# Changing a minibinder against a hemerythrin domain

The surface this binder covers is largely helical, with histidines and aliphatic side chains flanked by arginines and an adjoining loop. It belongs to a hemerythrin domain-containing protein from an Acidobacteriota bacterium. All structures and binding effects described here are computed, not measured.

Target: MELRRLIASAKTTIRVNGARGAHASNAMKRHPGLVPLSRDHHHGLVLARRLILGRSTNPRADWPAERAQQVARLIDFFETDLRRHFEIEEAHVFPAAARDVRDGASRTRALIAEHEVMRGMVRDLLADPTSRLAERLTAFGELLETHIHTEERILFEQMQAACEPEVLEDLGARIADAAADTPGCRL

Starting binder, 64 residues in three helices: MLSEAAREFLAYVDEFLAEEAKRGSPGSDSPQAEEYLLYLLREEFDKDSPDGRALEEEIRRYFE

Predicted structure:
């Protein structure tokens, strides 16, 4: 199901006026404790888009045209960013959601299963870095994109509504500690 | 005048914001949404190009 009519209307509004009402300027924000994970998600969405399109539109982006070279970029991103991100979610975020969010146990099990699928896809790319790369890289990008959207649009929203403030504060401290200890990003 | 790449980018932005708006109040005008779209823009366009400047103005204006 597409929102083609809404999308077309929003596009016209943005381009014609550039002035949209400030009616929602004080809308609810992402909890500060979750912001570091949401920023990781922004990096993941850029990668996902490049994998789906098979290209970057910026010649300076240093994104390779060859799918075989894009495999190396995906593996590098997984090892430097996604692996740690998944581990933080599995250790800290998902247990809190499983306890506090209605249907949180089943939702977090599904999200963990998606983590396992992506881990498997990376292992499969390492074992065979040449076959059906456009299909496999596009599939990874699509899974990563929908996975991130589920976490942002559903899980994090539900946690902010259901978790006690102390739970979110403790979670934020644990996430910040784990992010500060990321070895590759410091140097 | 926007290139085809810039038009494709705006179509993505419009779809992203439409999906954010479906959830109600927090997503469509949150600082995280603006931060993501500006990050994506900087990754996909030269900020000093005509396209990069026009697209940044469009994004920032939406969130003002």
């Amino acid at each position: 199901m597409e929102l083609r009519r809404l999308i077309a209307s929003a596009k016209t509004t943005i381009r014609v006026n550039g002035a949209r009402g400030a009616h929602a300027s004080n809308a609810m924000k992402r909890h500060p404790g979750l912001v570091p994970l949401s920023r990781d998600h922004h990096h993941g969405l850029v990668l996902a888009r490049r994998l789906i399109l098979g290209r970057s539109t910026n010649p300076r982006a240093d994104w390779p045209a060859e799918r075989a070279q894009q495999v190396a970029r995906l593996i590098d991103f997984f090892e430097t960013d996604l692996r740690r991100h998944f581990e933080i979610e599995e250790a800290h975020v998902f247990p809190a959601a499983a306890r506090d969010v209605r249907d949180g146990a089943s939702r977090t099990r599904a999200l963990i299963a998606e983590h396992e699928v992506m881990r498997g896809m990376v292992r499969d790319l390492l074992a065979d870095p040449t076959s059906r790369l456009a299909e496999r890289l596009t599939a990874f990008g699509e899974l990563l994109e929908t996975h991130i959207h589920t976490e942002e649009r559903i899980l994090f929203e539900q946690m902010q509504a259901a978790c006690e403030p102390e739970v979110l504060e403790d979670l934020g401290a644990r996430i910040a500690d784990a992010a500060a200890d990321t070895p590759g990003c410091r140097l | 005048m926007l290139s085809e790449a810039a038009r494709e980018f705006l179509a993505y932005v419009d779809e992203f914001l439409a999906e954010e708006a479906k959830r109600g109040s927090p997503g469509s005008d949150s600082p995280q949404a603006e931060e993501y779209l500006l990050y994506l823009l900087r990754e996909e366009f030269d900020k000093d190009s005509p396209d990069g400047r026009a697209l940044e103005e469009e994004i920032r204006r939406y969130f003002e």

The binder's second helix lies across target His42, Leu45 and Val46, while its first reaches target Arg49, Arg55, His149 and Arg153. Every change is in the binder, and each mutant is built on and compared with the reference, the best design so far.

## Tyrosine in place of Glu19

The Tyr19 mutant is predicted to bind far less tightly than the reference. Glu19, in the first helix, only grazes target Arg153, yet with tyrosine the binder cannot be placed reliably. So faint a contact does not explain the loss.

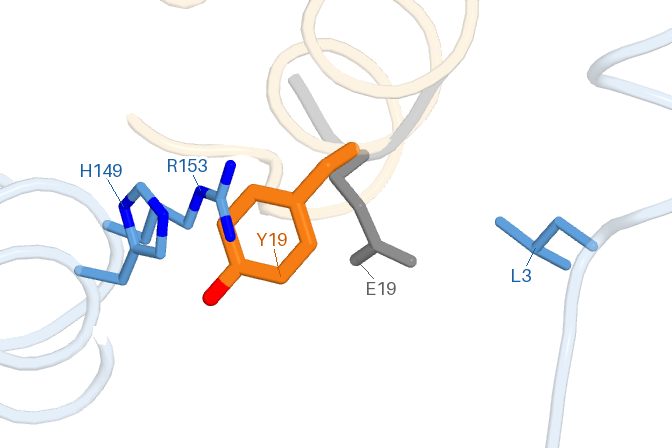
Tyrosine (orange) in place of Glu19 (gray), overlaid on the reference pose, with target Leu3, His149 and Arg153 (blue). The close-ups each come from a single predicted structure, whose polar contacts are dashed; some don't hold up in repeat predictions, and the text doesn't count them.

## Tryptophan in place of Glu15, asparagine in place of Arg61

The predicted consequence of this pair is a large loss of binding. Neither original residue holds a steady contact. Trp15 meets target Leu6 and Ala10, and Asn61 brushes target Arg20, but the binder moves, parting its Ala5 from target Thr57 and its Arg23 from target Arg153.

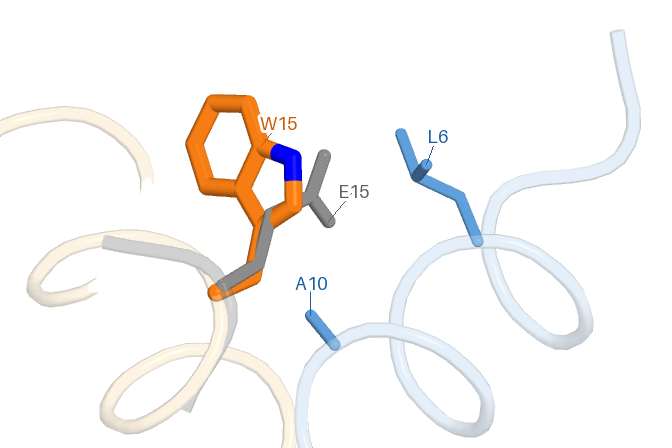
Tryptophan in place of Glu15, with the old binder overlaid on the new pose, near target Leu6 and Ala10.

## Glutamine in place of Arg7

Incorporating Gln7 is expected to reduce affinity. Neither side chain steadily engages the target from this first-helix position, so the effect is probably indirect. The binder shifts, and its Ala5 and Arg23 again lose their contacts.

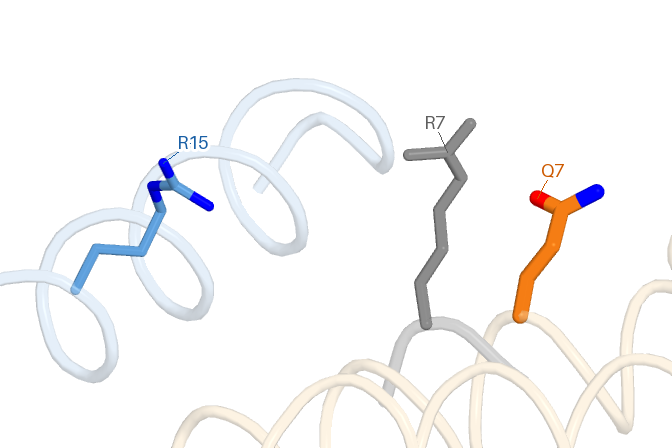
Glutamine in place of Arg7, with target Arg15.

## Proline in place of Ser25, phenylalanine in place of Tyr39

This mutant is predicted to bind more tightly and becomes the reference, carrying both changes forward. Phe39 keeps tyrosine's packing against target His42, His43 and Val46, suggesting the hydroxyl is dispensable. In the loop, Pro25 skims target Glu157, where serine had no steady partner. The binder resettles, losing contacts with target Met28 and Arg39, and neither change can be credited alone.

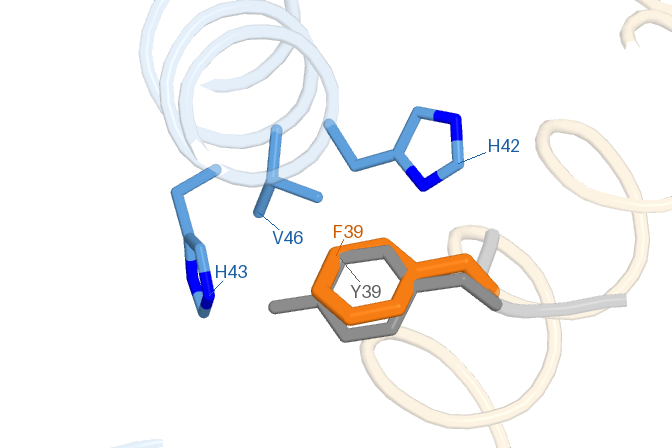
Phenylalanine in place of Tyr39, with target His42, His43 and Val46.

## Histidine in place of Ala5, leucine in place of Asp29

For complex formation, these changes mean a predicted loss. His5 retains alanine's contact with target Thr57 and adds packing and a hydrogen bond to target Arg55. Loop position 29 has no steady partner either way, so the contacts leave the loss unexplained.

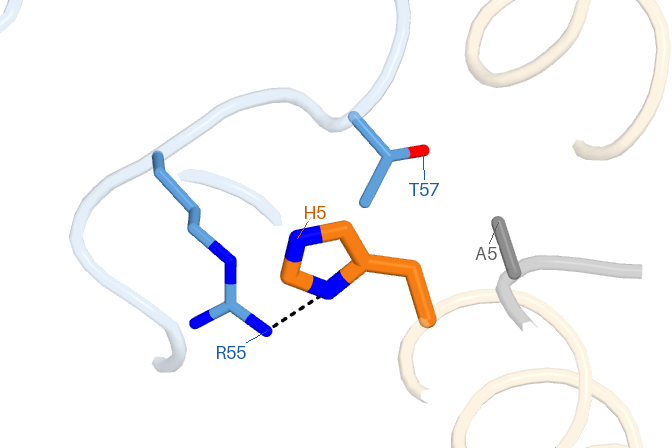
Histidine in place of Ala5, with target Arg55 and Thr57.

## Valine in place of Pro31, tyrosine in place of Phe63

Introducing Val31 and Tyr63 lowers the computed affinity. Valine gives up proline's glancing contact with target Met28, and neither ring at 63 steadily engages the target. Proline often suits the start of a helix, as here, but its contribution is not isolated.

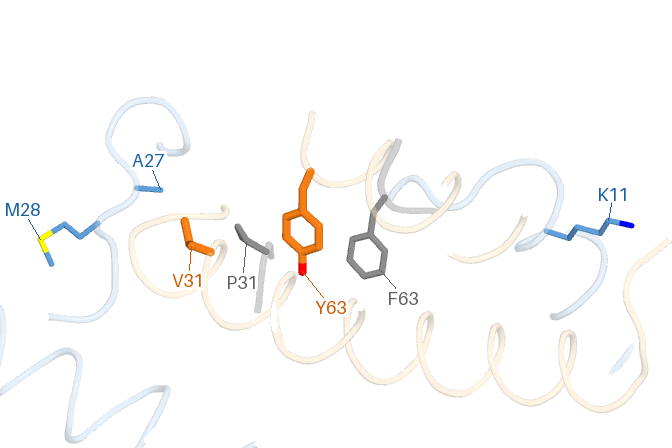
Valine in place of Pro31 and tyrosine in place of Phe63, with target Lys11, Ala27 and Met28.

## Glutamine in place of Tyr12, asparagine in place of Phe39

This mutant is expected to bind far less tightly. In the reference, Tyr12 lies against target Arg49 and hydrogen-bonds to target Glu145, while Phe39 covers target His42, His43 and Val46. With both rings replaced by amides, no dependable binding mode emerges, plausibly because too much packing surface is gone.

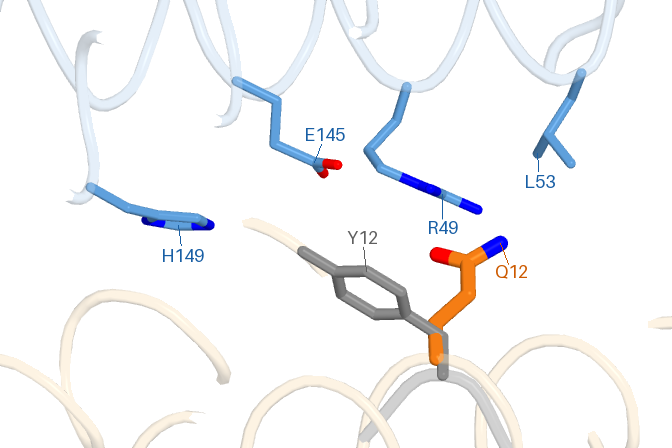
Glutamine in place of Tyr12, overlaid on the reference pose, with target Arg49, Leu53, Glu145 and His149.

## Methionine in place of Glu8, glutamate in place of Pro25

The modelled result of this pair is a large loss of binding. Met8 rests against target Arg55 but cannot form glutamate's salt bridge, and position 25 trades a faint contact with target Glu157 for one with Arg153. Binder Leu10 newly reaches target Ile7. The missing charge pair may matter, as may the loss of proline's rigidity.

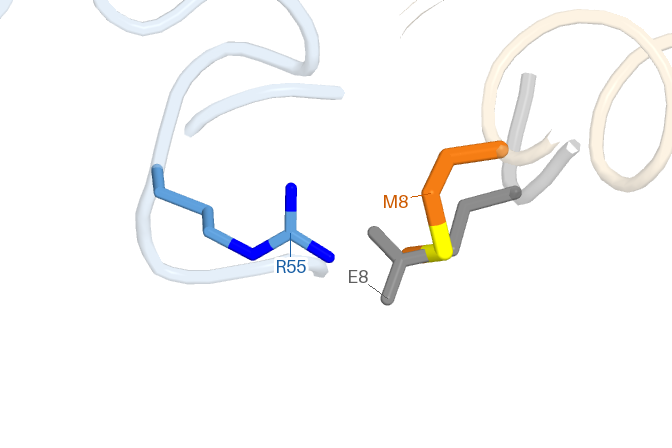
Methionine in place of Glu8, with target Arg55.

## Threonine in place of Tyr12, leucine in place of Phe63

Incorporating Thr12 and Leu63 is predicted to cut affinity sharply, and the binder's placement becomes uncertain. Threonine is probably too short to replace tyrosine against target Arg49 and Glu145. Since Phe63 has no steady target contact, suspicion falls on position 12, although an effect on the third helix remains possible.

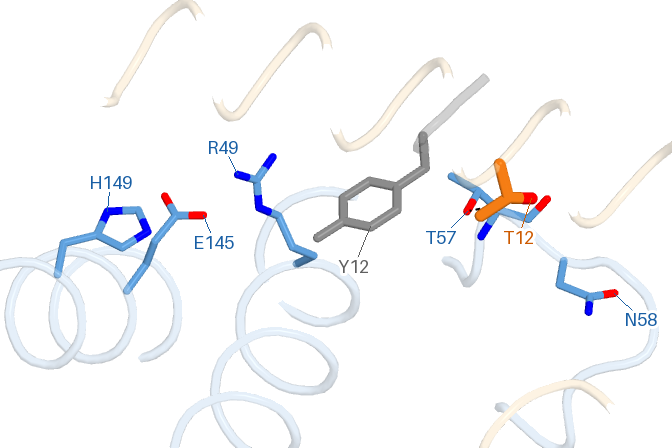
Threonine in place of Tyr12, with target residues including Arg49, Glu145 and His149.

## Leucine in place of Tyr62

The Leu62 mutant is predicted to bind about as well as the reference, and is not kept. In this reference, Tyr62 in the third helix has no steady partner, and leucine only brushes target Lys11, so little appears to be traded.

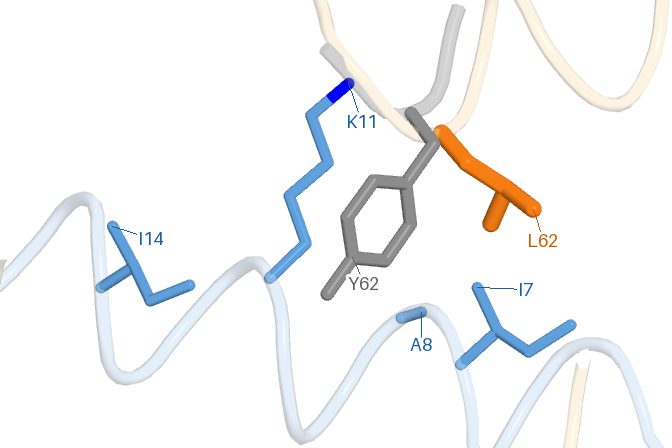
Leucine in place of Tyr62, with target Ile7, Ala8, Lys11 and Ile14.

## Tyrosine in place of Phe63

On its own, Tyr63 brings a predicted loss of binding, so the earlier loss alongside Val31 need not be valine's doing. The binder shifts, but neither ring holds a target contact that would explain the cost of the hydroxyl.

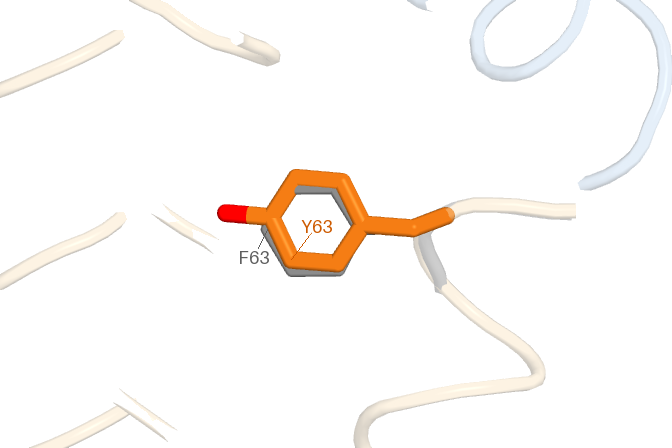
Tyrosine in place of Phe63, with the old binder overlaid on the new pose and no target residue close enough to draw.

## Aspartate in place of Tyr36

Introducing Asp36 greatly boosts predicted affinity, and this mutant becomes the reference. Aspartate keeps tyrosine's contacts with target His42 and Leu45 and adds a hydrogen bond to His42. As the binder repositions, its Glu8 gains a salt bridge to target Arg49 and packing against target Leu53, and its Phe9 also meets Arg49. Binder Glu43 loses its salt bridge to target Arg50. A smaller, acidic residue on the second helix may let the first seat better on this arginine-rich surface.

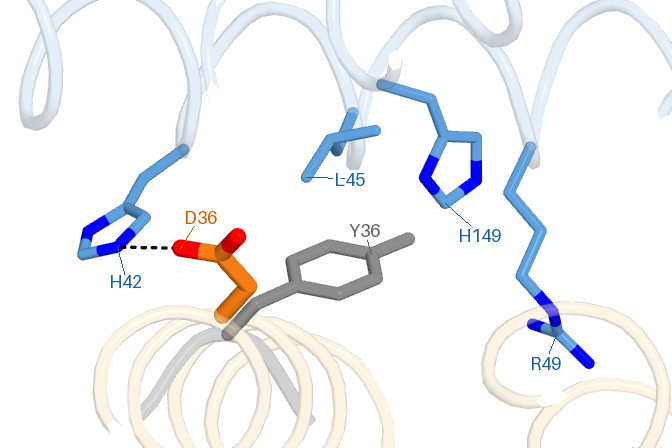
Aspartate in place of Tyr36, with target His42, Leu45, Arg49 and His149.

## Aspartate in place of Ala5

The Asp5 mutant is expected to bind less tightly than the new reference. It still touches target Thr57 and adds a salt bridge to target Arg55, but binder Glu8 loses its bridge to target Arg49. Contacts with target Leu3 and Lys11 also go, so the new charge pair seems to cost more than it returns.

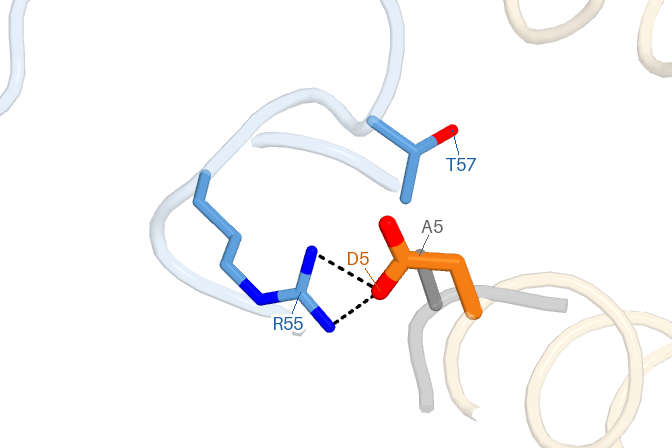
Aspartate in place of Ala5, with target Arg55 and Thr57.

## Aspartate in place of Ala5, serine in place of Gly24

The computed consequence of this pair is a loss of binding. Asp5 again pairs with target Arg55 while the bridge to target Arg49 disappears, and binder Arg61 now sits near the like-charged target Lys11. Ser24, like glycine, only skims target Arg153 and provides no rescue.

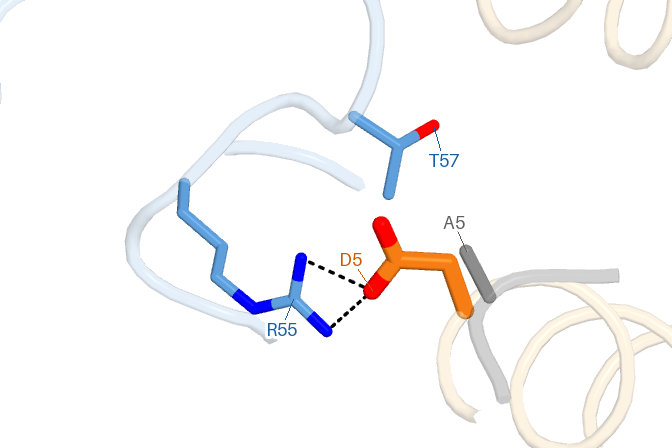
Aspartate in place of Ala5 in the double mutant, with target Arg55 and Thr57.

## Tyrosine in place of Phe9, tryptophan in place of Phe16

Incorporating these larger rings in the first helix greatly reduces modelled affinity. Trp16 keeps the packing against target Leu45 and His149 and adds a hydrogen bond to His149. Tyr9, however, nearly lets go of target Arg49, and binder Glu8 loses target Arg49 and Leu53. New contacts elsewhere, including a bridge from binder Asp36 to target Arg153, apparently fail to compensate.

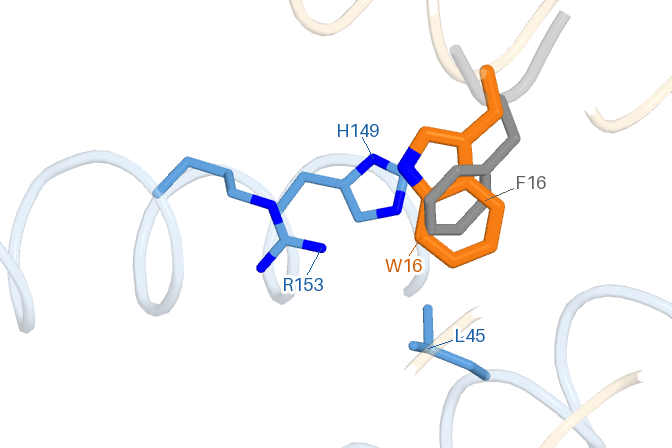
Tryptophan in place of Phe16, with target Leu45, His149 and Arg153.

## Leucine in place of Glu44, glutamine in place of Glu58

This mutant is predicted to bind far less tightly, with no reliable placement. Glu44 forms a salt bridge with target Arg50 and hydrogen bonds with target Ser56 and Thr57, which leucine's side chain cannot do. Glu58 pairs with target Arg4, and glutamine lacks its charge. Either change could be responsible.

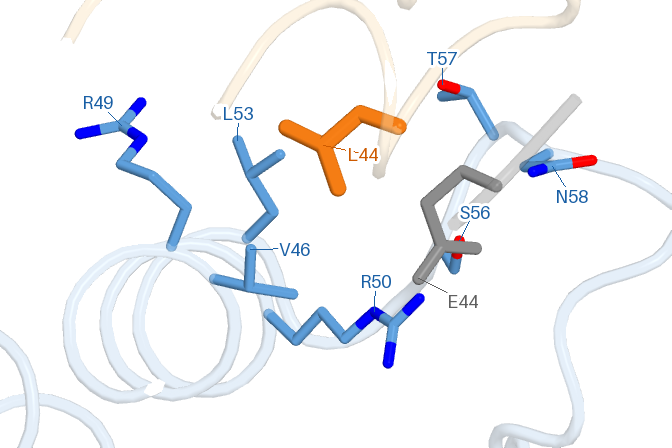
Leucine in place of Glu44, with target residues including Arg50, Ser56, Thr57 and Asn58.

## What the target wants from a binder

The best design has proline in place of Ser25, aspartate in place of Tyr36 and phenylalanine in place of Tyr39. Its interface is confidently modelled, and it is predicted to bind far better than the starting design.

Final binder: MLSEAAREFLAYVDEFLAEEAKRGPPGSDSPQAEEDLLFLLREEFDKDSPDGRALEEEIRRYFE

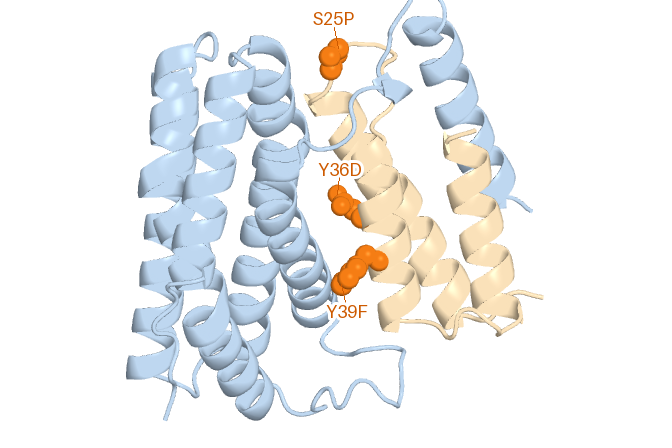
The whole final complex, with the target pale blue, the binder pale orange and the changed side chains as orange spheres.

On the binder's second helix, the predictions favor a short hydrogen-bonding acid at 36 beside target His42, the only gain traced to a single change. They also favor keeping a ring at 39 over target His42, His43 and Val46, and glutamate at 44 against target Arg50 and the adjoining loop. Elsewhere they favor Glu8 and Glu58 facing target arginines, Phe9 and Tyr12 against target Arg49, and Phe16 against target Leu45 and His149. All of these but position 36 rest on paired changes.

The predictions disfavor stripping these rings or charges, enlarging Phe9 and Phe16 together, or reaching for target Arg55 from position 5, where added contacts come with weaker computed binding. They also favor leaving binder Arg7, Glu19 and Phe63 alone: even a residue with little direct contact can affect how the whole binder sits.